Researcher: What surface of the target does this nanobody cover?

Modeller: It covers a strand and the neighbouring helices and loops of the preprotein translocase subunit SecB from a Candidatus Woesearchaeota archaeon. All structures and binding effects here come from computation rather than experiment.

Researcher: Here are the sequences, each numbered sequentially along its chain, without antibody numbering.

Target: MPIIGHQITKILGKRGEPEKNLKINANVELKDVRKHDVFIAGDKKPSLDFEFEFTIKYGETAGGININGILFYTGDKAELDKLDKMWKKDKKLEPDMVIGVLNRAMELGYIESIPLSERLRLPPPMRLPHFVKEENQKK

Starting nanobody: EVQLVESGGGLVQAGESLRLSCAASGSDSVFFSMGWYRQPPGKQREGVAAILLYGNEEYAESVKGRFAISKANAKNTVYLQMNSLRPEDTAVYYCKVKENVLDYWGQGTQVTVSS

Co-folded model of the target and the binder:
């Protein structure tokens, strides 16, 4: 797997004024990419660090969660050097790689947000599994 | 480099509708957001609507319920349906897309709403 670790660098949570019919929106943004050697389980590994910001917005006034972090993407050193040069020149990377990184960042952001939402007494940021009965009985 | 082609602006009467479109070309990259900003006469550019990578839609408070943003992923095209237009919606409307960390802007299209 090309992503070998992560670091959360900032967590912010805010509870605001309650709203009816709360709409919950999550987003992730790529902030920067840097070449960096990381130390994982005693081993030094070449890495391309993907800095991201994950955000949950609870309606307009009910609250929010912001998480900044870094994903450690490893690979062949020559490949990482090429990707670093491409980023520095044009701020571009392969679309499939970017999507994969952002999906991982979204997963991490949701995971970190579950206990934060509970501490702020906000709903969990995604639909949790539950048992259901036949739909038509309720509408 | 991303190239943006905007269309659909014009002069309309208050209460009428317009549909803006913006086609992004010159890249097969992932767009983190696609959206619309506007610059009213004598004011700073302000956000109108955006659609984010995972499908979330954001709207300025002044246009909620009247404007609807949508996109056609296969065409890298974003649309702004503007209903119940008011004179205060008069502005130059700019398409914006975000590719990775870079913002790209269209040239702008004039929307004028007369009383």
């Amino acid at each position: 797997m090309p992503i070998i670790g992560h670091q959360i660098t900032k967590i912010l949570g805010k509870r605001g004024e309650p709203e009816k019919n709360l709409k919950i929106n999550a987003n992730v943004e790529l902030k920067d990419v840097r070449k960096h050697d990381v130390f994982i389980a005693g081993d030094k590994k070449p890495s391309l660090d993907f800095e991201f910001e994950f955000t949950i917005k609870y309606g307009e006034t009910a609250g929010g969660i912001n998480i900044n972090g870094i994903l450690f993407y490893t690979g062949d050193k020559a490949e990482l050097d090429k990707l670093d040069k491409m980023w520095k020149k044009d701020k571009k990377l392969e679309p499939d790689m970017v999507i994969g990184v952002l999906n991982r960042a979204m997963e991490l952001g949701y995971i970190e947000s579950i206990p934060l939402s509970e501490r702020l007494r906000l709903p969990p940021p995604m639909r949790l599994p539950h048992f259901v009965k036949e739909e038509n009985q309720k509408k | 480099e991303v190239q943006l082609v905007e269309s659909g602006g014009g002069l309309v009467q208050a209460g009428e509708s317009l549909r803006l479109s913006c086609a992004a070309s010159g890249s097969d990259s992932v767009f983190f957001s696609m959206g619309w900003y506007r610059q009213p006469p004598g004011k700073q550019r302000e956000g109108v609507a955006a659609i984010l990578l995972y499908g979330n839609e954001e709207y300025a408070e002044s246009v909620k319920g009247r404007f609807a943003i949508s996109k056609a992923n296969a065409k890298n095209t974003v649309y702004l349906q503007m209903n119940s237009l008011r004179p205060e919606d008069t502005a130059v409307y700019y398409c914006k897309v975000k590719e990775n960390v870079l913002d790209y802007w269209g040239q702008g299209t004039q929307v004028t709403v007369s009383s």

Each variant is compared with the parent, the best design up to that point. What does S27G+Y54I+V101Y do, with a swap in each CDR?

Modeller: It is predicted to bind much worse. In the parent, Ser27 grazes target Lys92, Tyr54 lies against target Val28 and Met106, and Val101 nestles among target Leu30, Lys31, Trp87 and Lys91. The variant has no reliable placement, and no single swap can be blamed.

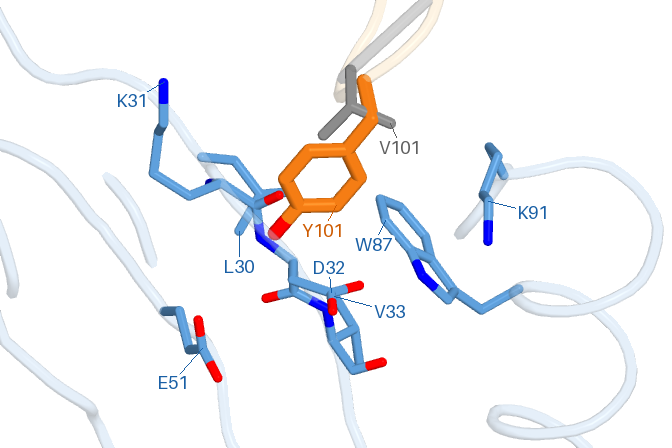
V101Y, laid onto the parent's pose near target Leu30, Trp87 and Lys91, with the old side chain gray, the new one orange and target residues blue. Only one of the repeated predictions is pictured each time, with dashes for its possible hydrogen bonds; some don't hold up in repeat predictions, and the text doesn't count them.

Researcher: What about E99Y in CDR3?

Modeller: Predicted affinity is lower. The binder's Glu99 forms a salt bridge with target Lys92, which neutral tyrosine cannot replace. That may explain the drop, though the variant's pose is uncertain.

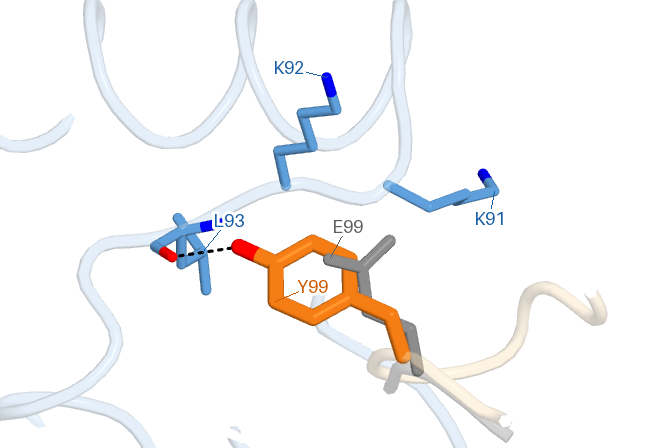
E99Y beside target Lys91, Lys92 and Leu93.

Researcher: And Y54E in CDR2?

Modeller: That is a far poorer predicted binder. Besides covering target Val28 and Met106, Tyr54 hydrogen-bonds to target Asn103 and the backbone of target Leu102. No dependable pose emerges with glutamate, whose charge is probably costly in this largely nonpolar site.

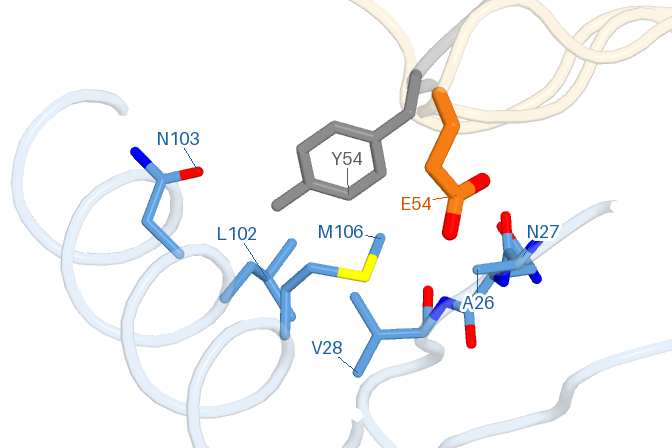
Y54E, laid onto the parent's pose near target Val28, Asn103 and Met106.

Researcher: How does F32Y in CDR1 fare?

Modeller: It underperforms in silico. The binder's Phe32 only brushes target Leu30, and tyrosine keeps the rigid ring while adding a hydroxyl. That may suit the nonpolar surroundings poorly, but the pose is too uncertain to tell.

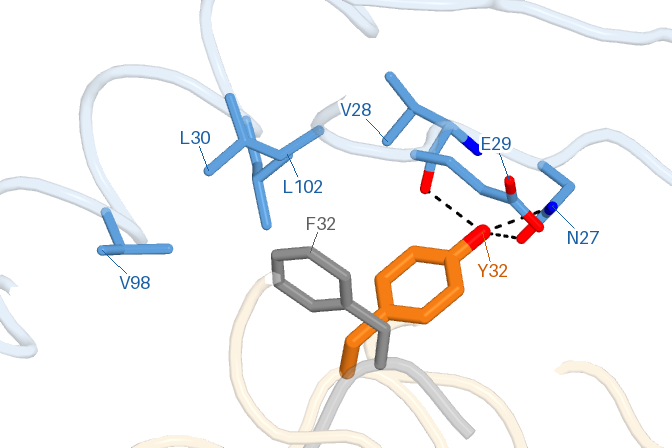
F32Y near target Glu29, Leu30 and Leu102.

Researcher: And F32M at the same position?

Modeller: It is predicted to bind much better and becomes the parent. Where the ring made a glancing contact, Met32 settles against target Glu29, Leu30 and Leu102. The binder's Tyr54 also gains contact with target Asn27, and its Asn100 with target Leu30. A flexible, nonpolar chain seems to fit where either ring struggles.

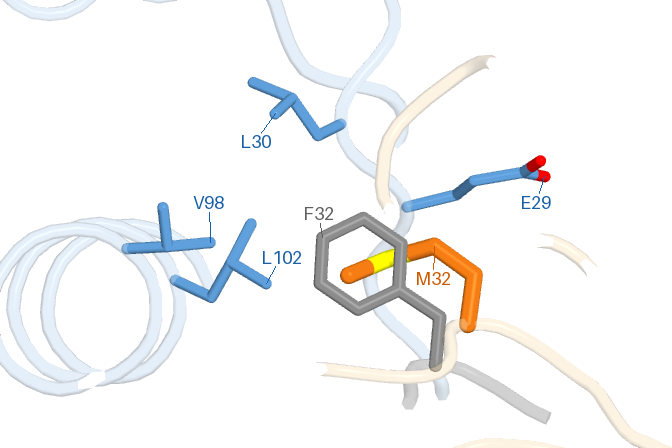
F32M with target Glu29, Leu30 and Leu102.

Researcher: What happens with N100Q in CDR3?

Modeller: Predicted affinity is higher, so Gln100 is carried forward. Asn100 touches target Leu30 and Trp87 and hydrogen-bonds to the backbone of target Lys91. Gln100 instead lies against target Lys92 and Val98 and bonds to the backbone of target Leu93. The extra methylene apparently lets the amide reach a more favorable partner.

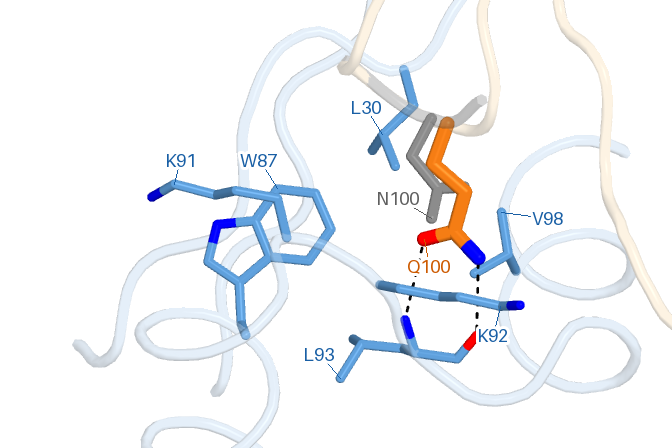
N100Q among target Trp87, Lys91, Lys92, Leu93 and Val98.

Researcher: Does V30I in CDR1 change anything?

Modeller: Predicted binding is about the same, and the parent stays. Either side chain rests on the target's hydrophobic Pro95, Val98 and Ile99, so the added carbon finds no new partner. Elsewhere, the binder's Asp28 loses contact with target Pro95, and its Gln100 with target Val98.

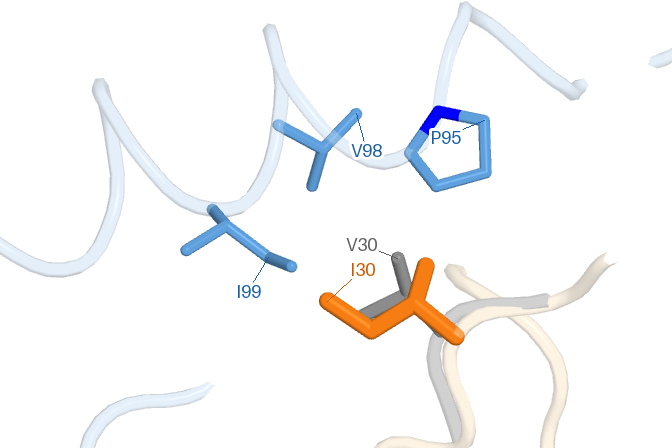
V30I against target Pro95, Val98 and Ile99.

Researcher: What about Q100E?

Modeller: It is predicted to bind far worse, and its placement is unreliable. Glutamate matches glutamine in size but cannot donate a hydrogen bond. It probably forfeits the bond to the backbone of target Leu93 and puts a charge near target Val98, despite the lysines nearby.

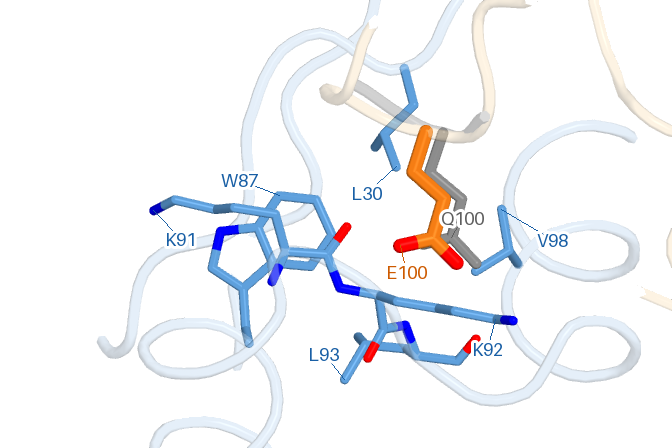
Q100E, laid onto the parent's pose near target Lys92, Leu93 and Val98.

Researcher: How does Y54A+V101K+L102M compare?

Modeller: It underperforms badly in silico. Ala54 makes a backbone hydrogen bond to target Asn27 but gives up tyrosine's contacts with target Val28, Asn103 and Met106. Lys101 gains a salt bridge to target Asp32 while losing valine's contact with target Leu30 and Lys31. The binder's Met102 touches target Lys91 as leucine did, and its Lys98 pairs with target Glu29. The new salt bridges seem not to repay the lost packing, though the swaps cannot be judged separately.

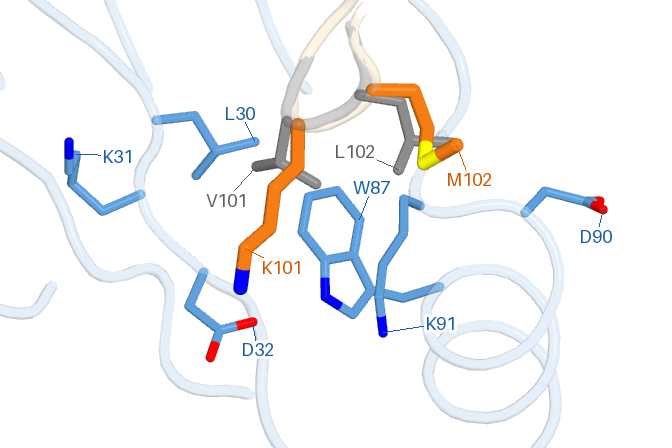
V101K and L102M near target Leu30, Asp32, Trp87 and Lys91.

Researcher: And L52I in CDR2?

Modeller: Predicted affinity is much lower. Both isomers touch target Asn27, but the binder's Met32 loses target Glu29 and its Tyr54 loses target Asn27, while its Gln100 gains target Leu93. Branching closer to the backbone may displace the neighbours, although these contacts hardly account for so large a drop.

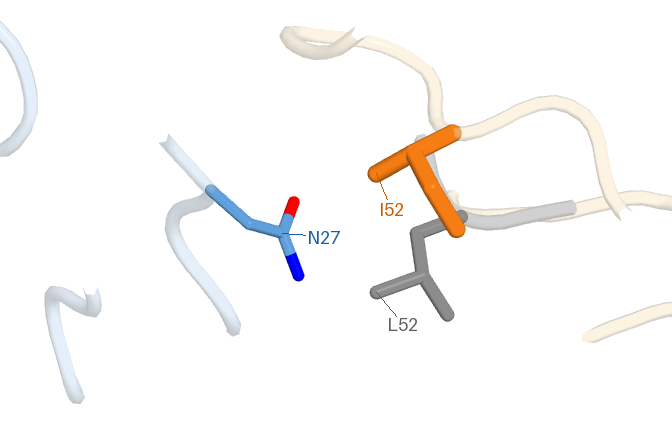
L52I beside target Asn27.

Researcher: What does D28E in CDR1 do?

Modeller: It performs about equally in silico and is not kept. The binder's Asp28 touches target Pro95 but sits near the like-charged target Glu94. Glu28 avoids that pairing yet only skims target Lys92 and Pro95, and the binder's Gln100 loses target Val98. These small changes may cancel.

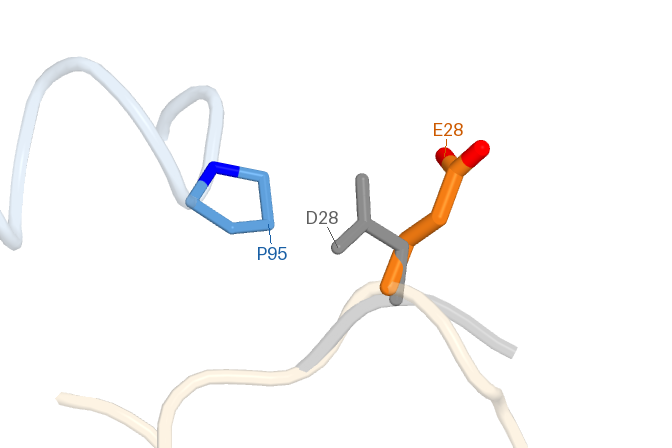
D28E near target Pro95.

Researcher: And L102P in the binder's CDR3?

Modeller: It is a much poorer predicted binder, with no trustworthy pose. The leucine leans on target Lys91. Proline shortens that reach and restricts the backbone, which could distort the adjoining stretch of CDR3.

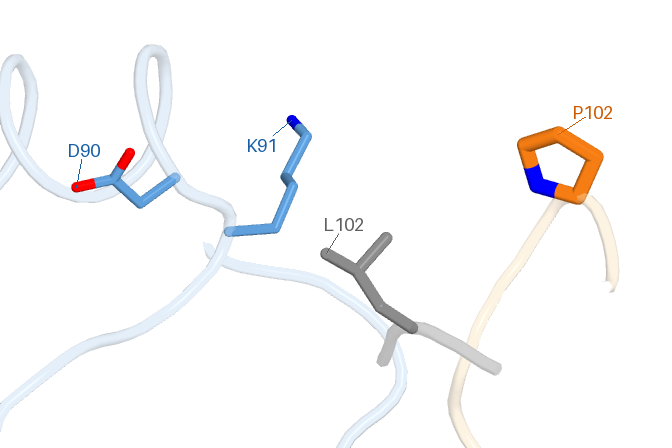
L102P, laid onto the parent's pose near target Asp90 and Lys91.

Researcher: What about D28V+E99R+Q100V?

Modeller: The combination is predicted to bind far worse and cannot be placed with confidence. Val28 removes an acid beside target Pro95, Arg99 puts a positive charge where glutamate paired with target Lys92, and Val100 has no amide for the backbone of target Leu93. The latter two are plausible causes, but neither is isolated.

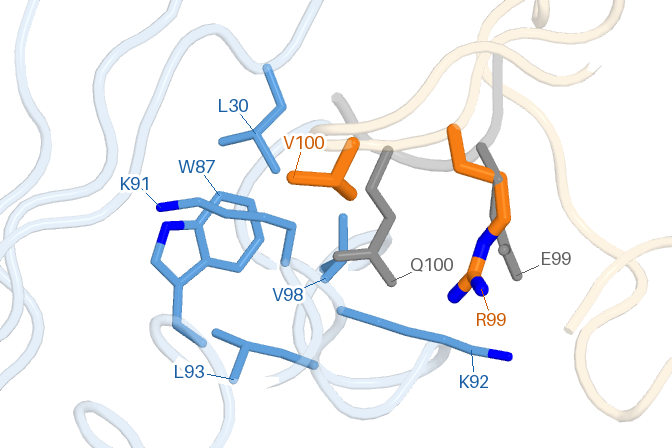
Q100V and E99R, laid onto the parent's pose near target Lys92, Leu93 and Val98.

Researcher: How does N56D in CDR2 do?

Modeller: Predicted affinity is essentially unchanged, so the parent stands. Both residues touch target Asn25, but aspartate trades a hydrogen bond with the backbone of target Ala26 for a salt bridge with target Lys57. The binder's Met32 also regains target Leu30, a contact that comes and goes between variants. The exchange looks roughly even.

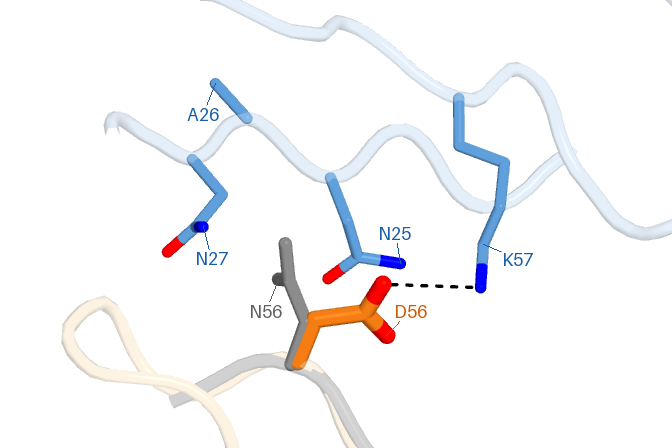
N56D among target Asn25, Ala26 and Lys57.

Researcher: And L52N+Y54M+N56G, all in CDR2?

Modeller: This outperforms the parent in silico and replaces it. Asn52 keeps leucine's contact with target Asn27. Met54 drops tyrosine's bond to target Asn103 but retains target Asn27, Val28 and Met106 and adds target Ala26. Gly56 loses the bond to that alanine and scarcely reaches target Asn25. The binder's Leu53 and Met54 now both form backbone hydrogen bonds with target Asn27, while its Met32 regains target Leu30 and its Gln100 loses target Val98. The loop appears to fit the strand more closely, but the credit belongs to the set.

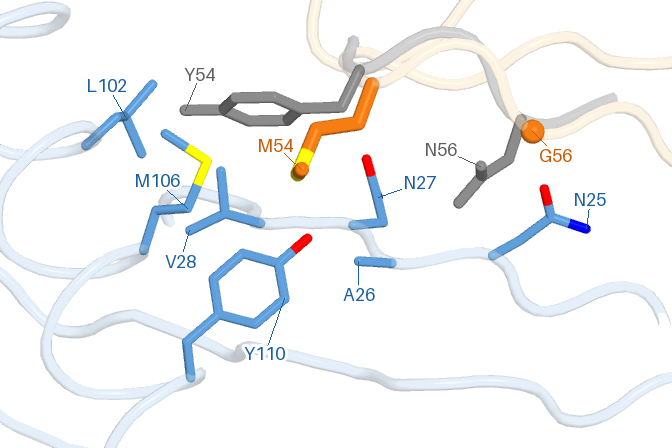
Y54M and N56G near target Asn25, Ala26, Asn27, Val28 and Met106.

Researcher: What happens with L53P in that loop?

Modeller: Predicted affinity falls sharply. Leu53's backbone bond to target Asn27 disappears, probably because proline has no amide hydrogen to donate, leaving only a faint contact. The binder's Val30 loses target Ile99, and its Met32 loses target Glu29 and Leu30. Its Asn52 gains a bond to the backbone of target Ala26 and its Gln100 regains target Val98, apparently too little to compensate.

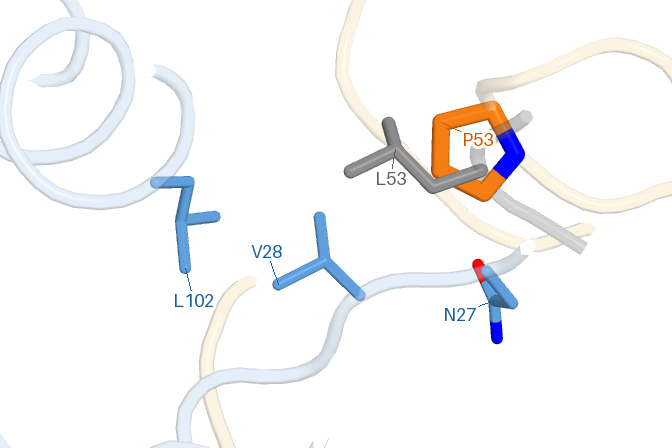
L53P near target Asn27, Val28 and Leu102.

Researcher: And S29Y+M54F+L102F, spread across the CDRs?

Modeller: It is predicted to bind much worse. Tyr29, like serine, only grazes target Lys92 and Pro95, and Phe102 meets target Lys91 as leucine did. Phe54 keeps methionine's neighbours, but the backbone bonds from binder positions 53 and 54 to target Asn27 vanish, as do Met32's contacts with target Glu29 and Leu30. The added bulk may push the binder off the strand, though no one swap can be singled out.

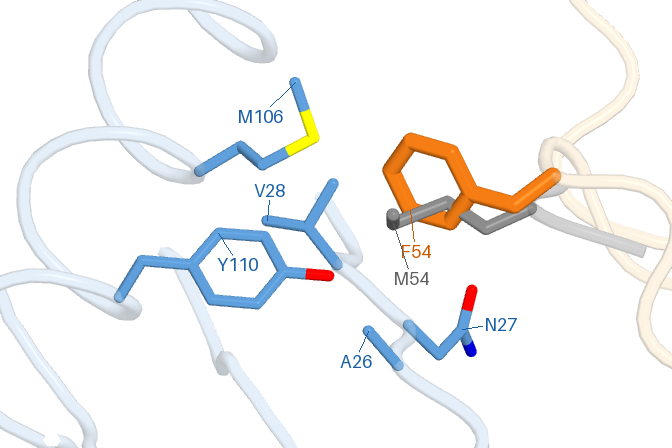
M54F with target Ala26, Asn27, Val28 and Met106.

Researcher: Which design comes out best overall?

Modeller: The one carrying F32M+L52N+Y54M+N56G+N100Q. It is predicted to bind far better than the starting nanobody, and its modelled interface is confident.

Final nanobody: EVQLVESGGGLVQAGESLRLSCAASGSDSVFMSMGWYRQPPGKQREGVAAINLMGGEEYAESVKGRFAISKANAKNTVYLQMNSLRPEDTAVYYCKVKEQVLDYWGQGTQVTVSS

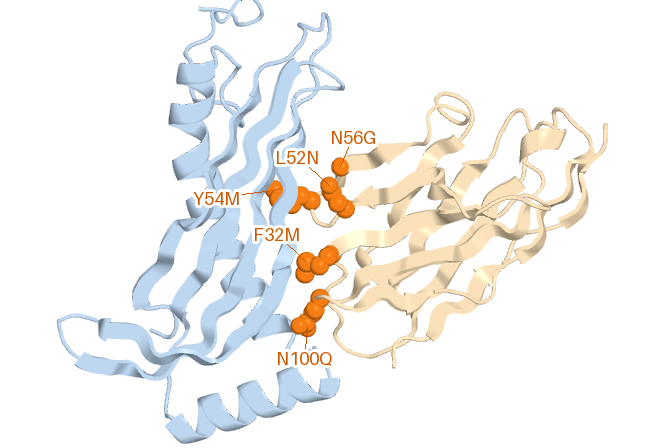
The whole final complex, with the target pale blue, the binder pale orange and the side chains that differ from the start as orange spheres.

Researcher: So what does this target want from a binder?

Modeller: Along the strand, the predictions favor flexible, nonpolar methionine at binder position 32, against target Leu30 and Leu102. In CDR2 they favor Asn52, Met54 and Gly56 together, with position 54 covering target Val28 and Met106 and the backbone of positions 53 and 54 bonding to target Asn27.

Across the helices and loop, they favor an acid at binder position 99 for target Lys92 and glutamine at 100 for the backbone of target Leu93. Valine or isoleucine at 30 covers target Pro95, Val98 and Ile99. The binder's Val101 stays against target Leu30 and Trp87, its Leu102 against target Lys91, and its framework Lys64 pairs with target Glu60.

They disfavor aromatic rings at binder position 32, isoleucine at 52, glutamate at 54 or 100, tyrosine at 99 and proline at 53 or 102. Added salt bridges bring no predicted gain in these variants, so close nonpolar fit and backbone hydrogen bonds look like the better priorities.